The target is an archaeal Lon protease from the Stenosarchaea group, possibly a single domain of it.

Target sequence: MEGDSASISIATAVISALENIPVDQSVAMTGSLSVRGDVLPIGGATYKIEAAALAGIKKVIIPKSNEDDVLIEEAYKGKIEIVPVTNIIEVMEHSLVGVDKKRIMEKLTKLTNLKLNLDIPEVVPT

Starting binder sequence: SEEALEAARNELLRRLLRIVMTLSGRAPAAGIVRALRRARREFAREVAGDRRKLRMTLRSLRAFERRVEEMGILNQ

Folding the sequences together gives this model.
């Protein structure tokens, strides 16, 4: 799975780059996005969380719809925080850091309430 | 002006987020990044103004692949 589970990461990178706001490097995330900015479920959530724990990640953002799919072995409990989220704003709330975070979160909330135009150029994957 | 640059940044942000949201589940990550780069170039041609500051914004977009890799432990 290459494109689906990385979508919230790509969106986070876009926001971080354009707003010049850091992303917490101790946080991992997985999730897909709807056209409305909802976080959609992905496959293999348990495997991904356990891999993050083995890599020393302390906090992982996952789709709320995957929350019931996750069965964390006792060895990993207490070592990693699982943050279920439902939309891209919640992803940003748990991943962006820095002195401007409150201002940027208010800006992002207003921008994501805007009607999305579906006239996006055709994707040509190669 | 600073206000014009911020308005341009906000418009670019909206366009790029729409691309990610539309292509999620329909294209691999590399395809989404390519579409983002194309949209950036199209936007740069539309915008009158200080290209130096726009180039800094575009340089930040090239860091996407590194940031996706850094955040993508869960995708492996």
């Amino acid at each position: 799975m290459e494109g689906d589970s990385a979508s919230i990461s790509i969106a986070t990178a876009v926001i971080s780059a354009l707003e010049n706001i850091p992303v917490d490097q101790s946080v991992a995330m997985t999730g897909s996005l709807s056209v409305r900015g909802d976080v959609l479920p992905i496959g293999g959530a348990t495997y991904k969380i356990e891999a993050a724990a083995l890599a020393g990640i302390k906090k992982v953002i996952i789709p709320k719809s995957n929350e019931d799919d996750v069965l964390i072995e006792e060895a990993y409990k207490g070592k990693i925080e699982i943050v279920p989220v439902t939309n891209i704003i919640e992803v940003m709330e748990h991943s962006l850091v820095g002195v401007d975070k409150k201002r940027i979160m208010e800006k992002l909330t207003k921008l994501t309430n805007l009607k999305l135009n579906l006239d996006i150029p055709e994707v040509v994957p190669t | 002006s600073e206000e014009a640059l911020e308005a341009a940044r906000n418009e670019l942000l909206r366009r790029l987020l729409r691309i990610v949201m539309t292509l999620s589940g329909r294209a691999p990550a590399a395809g989404i990044v390519r579409a983002l780069r194309r949209a950036r170039r199209e936007f740069a041609r539309e915008v009158a103004g200080d290209r130096r500051k726009l180039r800094m914004t575009l340089r930040s977009l090239r860091a996407f692949e590194r940031r996706v890799e850094e955040m993508g432990i869960l995708n492996q």

All structures and binding changes described here are computational predictions, not measurements.

Trial 1 makes the substitutions V20H and E42V in the starting binder, and predicted binding is sharply reduced. In the parent, V20 on helix 1 rests against target S7 and I10, while E42 on helix 2 has no consistent target contact. The variant has no reliable bound pose. A larger, polar histidine may fit poorly in the valine's place, but either substitution could be responsible.

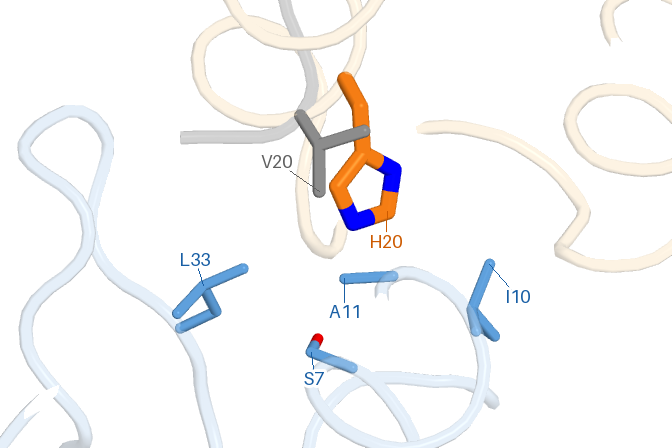
V20H near target S7, I10, A11 and L33, with the old side chain gray, the new one orange and target residues blue. The close-ups each come from a single predicted structure, whose polar contacts are dashed; some don't hold up in repeat predictions, and the text doesn't count them.

Trial 2 pairs L17V with T57M, and predicted affinity is much lower. Binder L17 on helix 1 packs against target A11 and I15, whereas T57 on helix 3 only grazes target L18. The variant cannot be placed with confidence. Valine is shorter and less favorable in helices, so it may underfill this hydrophobic patch, though its effect is not separated from the methionine's.

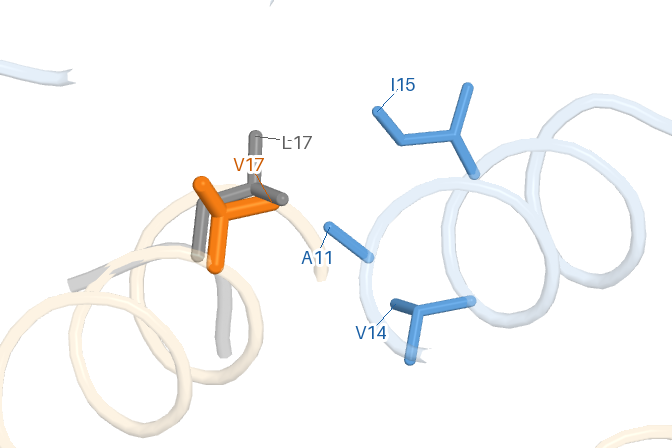
L17V beside target A11, V14 and I15.

In trial 3, R67Y leaves predicted binding essentially unchanged. The pose shifts, but neither arginine nor tyrosine at this helix 3 position holds a steady contact with the target. The starting design remains the parent.

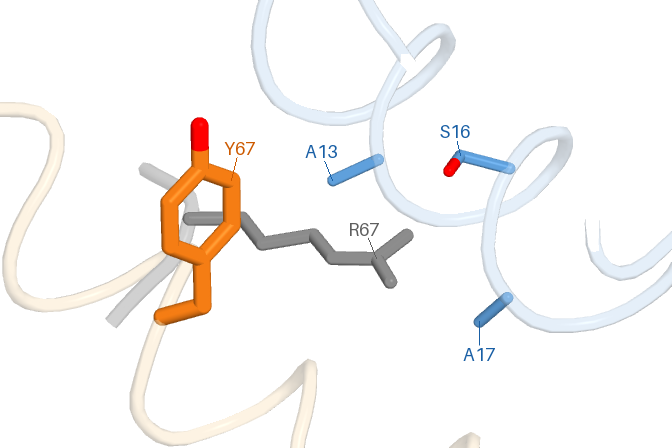
R67Y with target A13, S16 and A17.

Trial 4 introduces S24Q, and computed binding goes down steeply. Binder S24, in the loop after helix 1, hydrogen bonds to target S7, S32 and the backbone of L33, and also packs against L33. Glutamine yields no dependable pose. It can form hydrogen bonds too, but is probably too long to make them where the compact serine hydroxyl does.

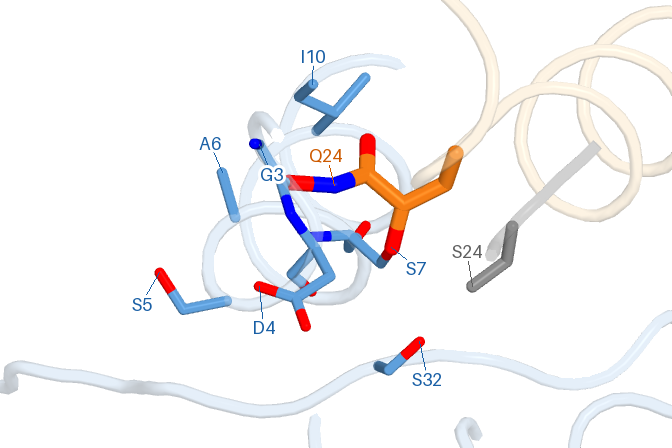
S24Q among target D4, S7, I10 and S32.

With S24Y, trial 5 is expected to give a far weaker binder. Again, no credible complex emerges. Tyrosine keeps a hydroxyl but carries it at the end of a bulky ring, suggesting that the group's exact placement between target S7, S32 and L33 matters.

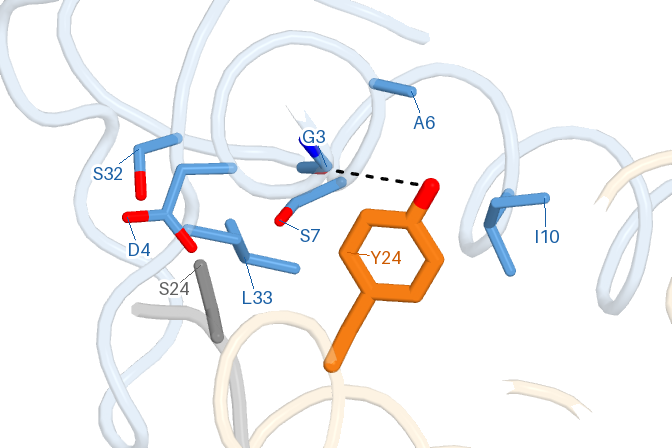
S24Y among target D4, S7, S32 and L33.

Trial 6 combines P28K and R67E, which together are predicted to be neutral. In the binder's loop, lysine brushes target G3 just as proline does, and position 67 still lacks a stable contact after its charge is reversed. Both sites seem permissive, although the pose moves. The parent is kept.

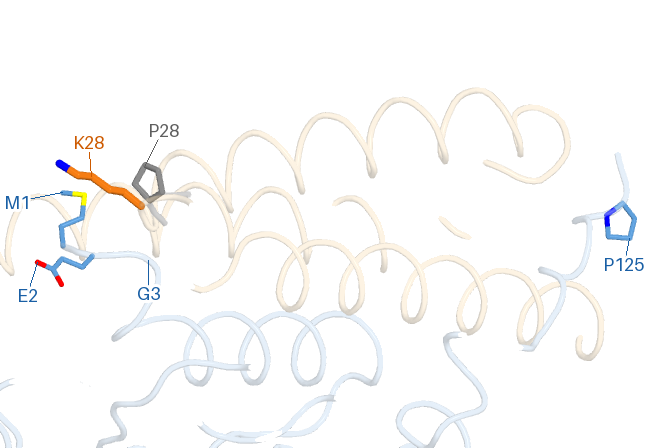
P28K near target M1, E2 and G3.

Trial 7 tests E42F alone, and predicted affinity falls greatly. The variant has no trustworthy pose, yet binder E42 has no lasting target contact to lose, so the contacts do not explain the result. Both this variant and that of trial 1 replace the glutamate with a hydrophobic residue, which might disturb helix 2 or favor competing arrangements.

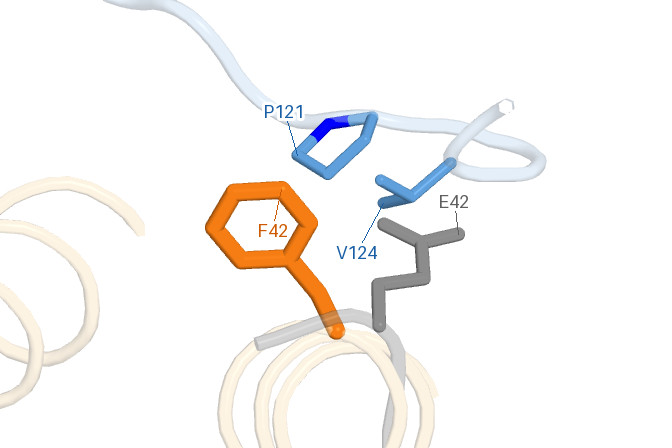
E42F with target P121 and V124.

Trial 8 brings together N10E and S24A, a pair predicted to be strongly deleterious. In the parent, N10 on helix 1 hydrogen bonds to target K107, and S24 bonds to target S7, S32 and L33. The variant's placement is uncertain. Glutamate could in principle pair with the lysine, whereas alanine has no hydroxyl to replace serine's. That makes S24A the likelier cause, without establishing it.

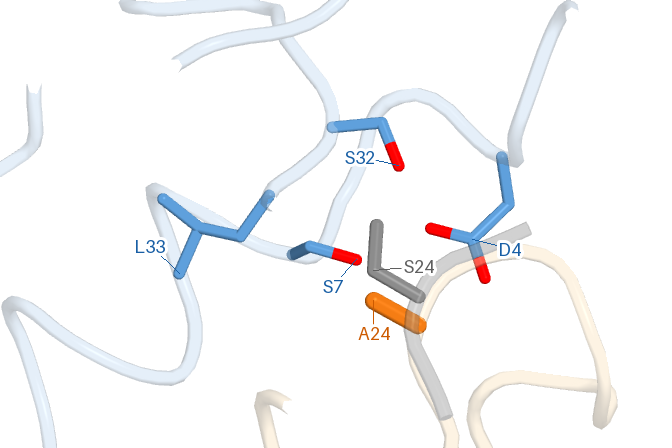
S24A beside target D4, S7, S32 and L33.

In trial 9, L23Q and F64Y reduce predicted binding. Binder position 23, at the end of helix 1, stays out of regular contact with the target. On helix 3, F64 packs against target A13 and V14, but tyrosine retains only A13. The added hydroxyl may suit this nonpolar surface poorly, though L23Q could also affect the binder's own packing.

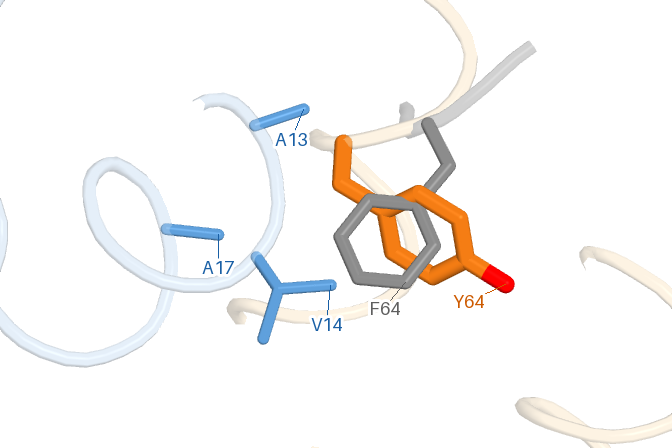
F64Y against target A13, V14 and A17.

Trial 10 makes the single substitution S60R, and predicted binding is improved. Serine at this helix 3 position simply packs against target A17. Arginine keeps that contact, adds a hydrogen bond to the A17 backbone and reaches target N20. Its length and hydrogen bond donors plausibly suit the end of this target helix, where backbone carbonyls tend to be available. This variant becomes the parent.

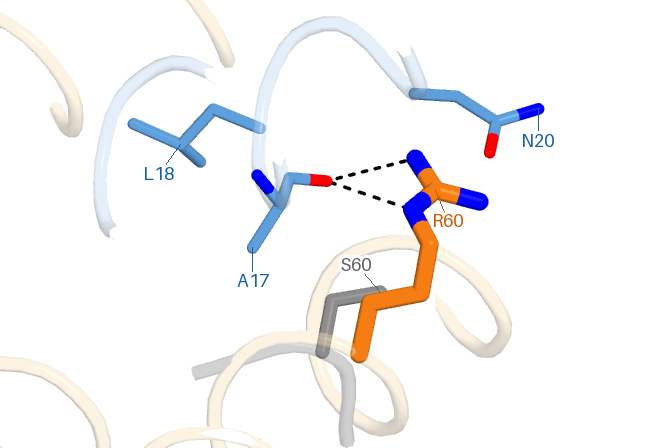
S60R near target A17, L18 and N20.

Trial 11 applies S24A alone to the new parent, and computed binding drops heavily. Alanine still touches target L33, but the hydrogen bonds to target S7, S32 and the L33 backbone disappear. The pose shifts, and a new contact between binder V20 and target A11 does not compensate. Because alanine adds no bulk, the result points to the missing hydroxyl. It also suggests that S24A could account for trial 8 by itself.

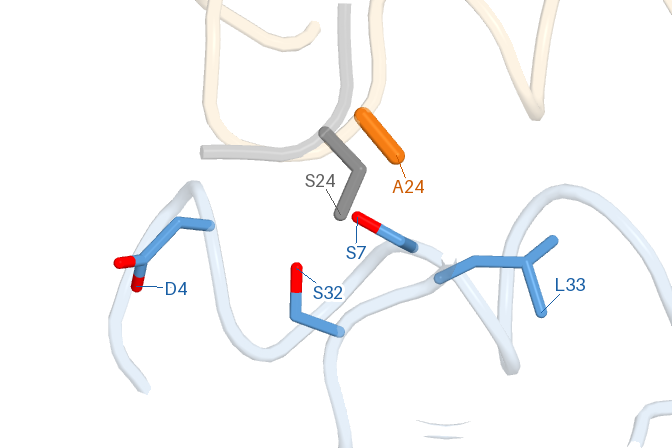
S24A with target D4, S7, S32 and L33.

Trial 12 couples L12W with L61T, and the variant is expected to be a much weaker binder. In the parent, L12 on helix 1 meets target L18, and L61 on helix 3 meets target A17 and L18. No convincing pose remains. Tryptophan may crowd this hydrophobic patch, while the smaller, polar threonine may leave it poorly covered, but their shares of the loss are unknown.

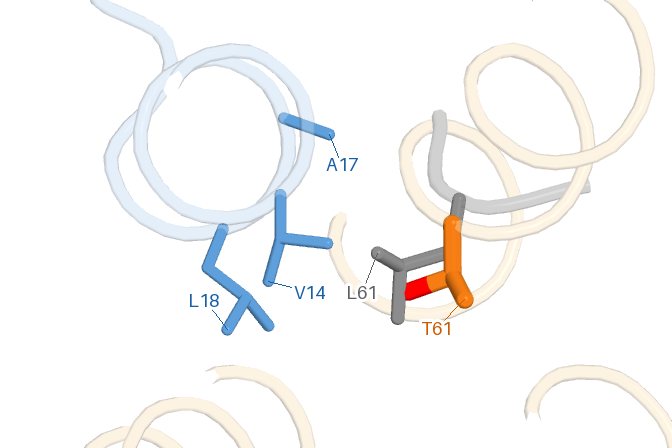
L61T near target V14, A17 and L18, with the variant laid onto the earlier design's pose.

In trial 13, P28T makes no appreciable difference to predicted affinity. Threonine, like proline, only skims target G3, and binder V20 picks up packing against target I10. As in trial 6, this loop position appears not to need proline. The substitution is not carried forward.

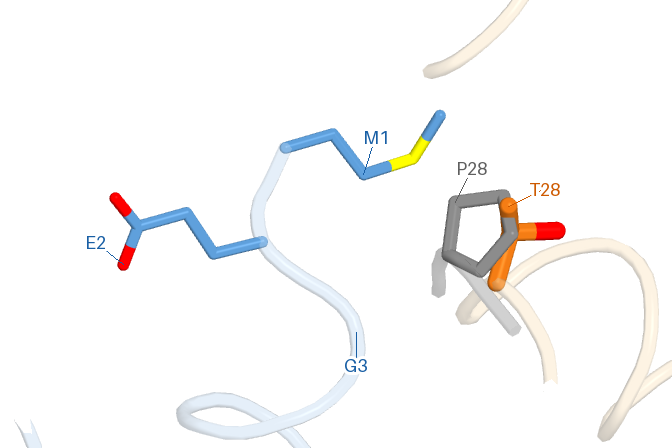
P28T beside target M1, E2 and G3.

Trial 14 joins N10Q to F64I, and computed binding goes down. The binder's longer glutamine still lies against target K107 but loses asparagine's hydrogen bond. Isoleucine at position 64 keeps target A13 and gives up V14, perhaps because it lacks the ring's reach. Either loss, or both, could explain the decline.

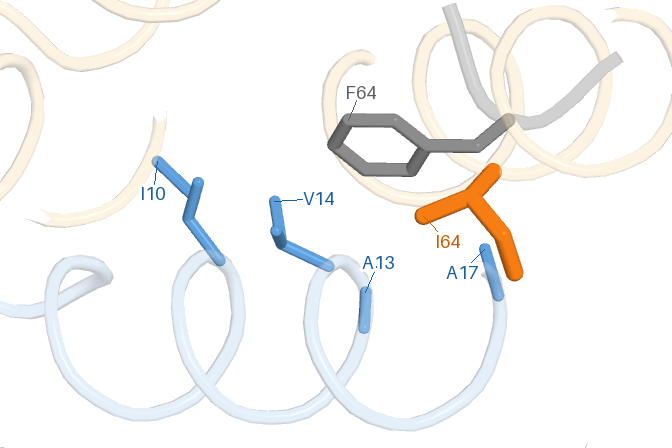
F64I with target I10, A13, V14 and A17.

Trial 15 introduces A27L and R40Y, and predicted affinity is much higher. Neither original residue contacts the target consistently. The new loop leucine just grazes target D4, and the helix 2 tyrosine lightly touches target A17 and L18.

Elsewhere, binder R9 gains packing on target L18, despite coming close to the like charge of target K107, and V20 packs against target I10. Binder R60 loses its packing on target A17 and N20, and L61 loses target L18. These contacts do not clearly explain so large a gain. The pair may help seat the binder's helices, but neither substitution can be credited alone. Both are carried into the new parent.

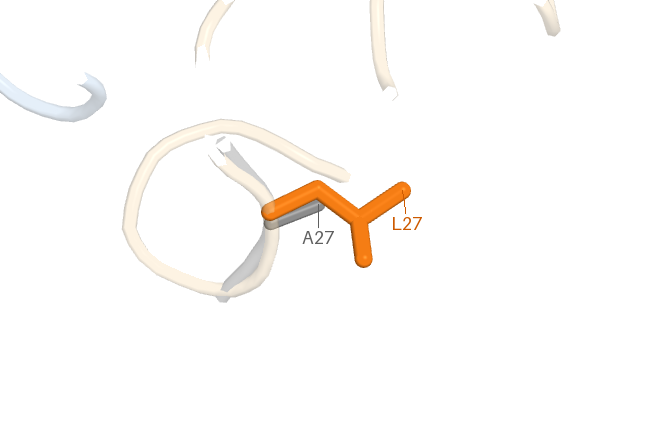
A27L, with no target residue close enough to be drawn.

Trial 16 combines V20I and F64Y, and predicted binding is greatly reduced. Binder I20 touches target S7 and A11 as well as valine's partner I10, while Y64 keeps target V14 but trades A13 for A17. Along helix 3, R60, A63 and R67 lose their packing on target L18, A17 and A13, respectively. The two slightly larger side chains may push that helix out of position. F64Y also accompanies the decline in trial 9, but is never tested alone.

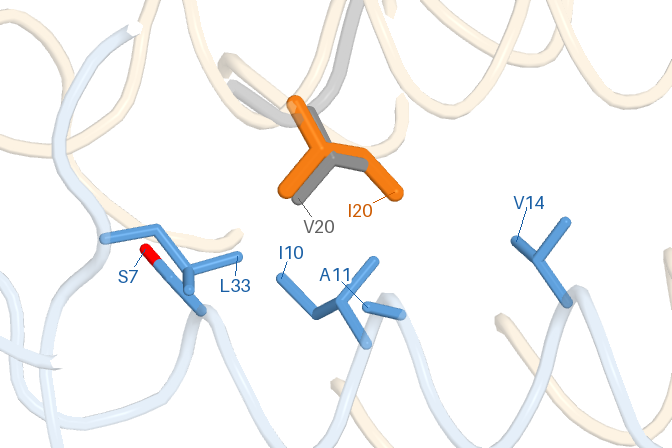
V20I among target S7, I10, A11, V14 and L33.

The best design overall is that of trial 15, carrying A27L, R40Y and S60R. Its interface is modelled with confidence, and it is predicted to bind far better than the starting design.

Final binder sequence: SEEALEAARNELLRRLLRIVMTLSGRLPAAGIVRALRRAYREFAREVAGDRRKLRMTLRRLRAFERRVEEMGILNQ

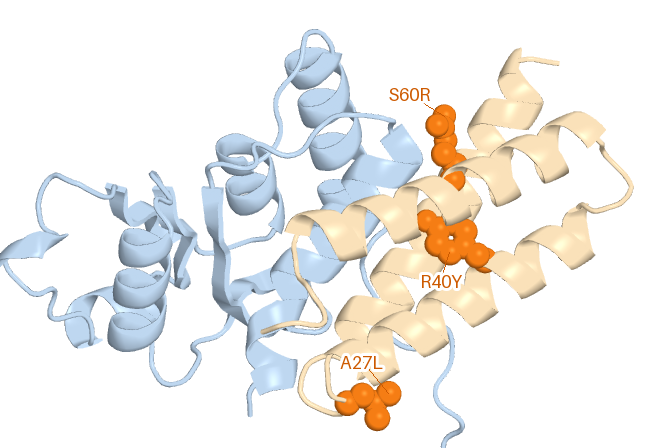
The whole final complex, with the target pale blue, the binder pale orange and side chains that differ from the start shown as orange spheres.

The predictions favor a binder that covers the target's helical face at I10, A11, A13, V14, I15, A17 and L18 with closely fitting nonpolar side chains. Binder L12, L13, L16, L17, V20, I32, L36, A63 and F64 provide this cover, while M21 reaches target L33, V35 and G37. Every variant altering position 12, 17, 20, 61 or 64 has lower predicted affinity, so the original residues are the safer choices, although each is changed only as part of a pair.

The clearest polar preference is serine at binder position 24, bonding to target S7, S32 and the L33 backbone. Arginine is favored over serine at position 60, and in the final design it bonds to the backbone of target L18. Binder E6 and N10 engage target K107 through a salt bridge and a hydrogen bond. L27 and Y40 are favored together, while positions 28 and 67 tolerate the replacements tried, though R67 bonds to target S16 in the final complex.

The predictions argue against removing or repositioning the S24 hydroxyl, changing side chain size or polarity on the hydrophobic face, and making binder position 42 hydrophobic, even though it lies outside the steady contacts.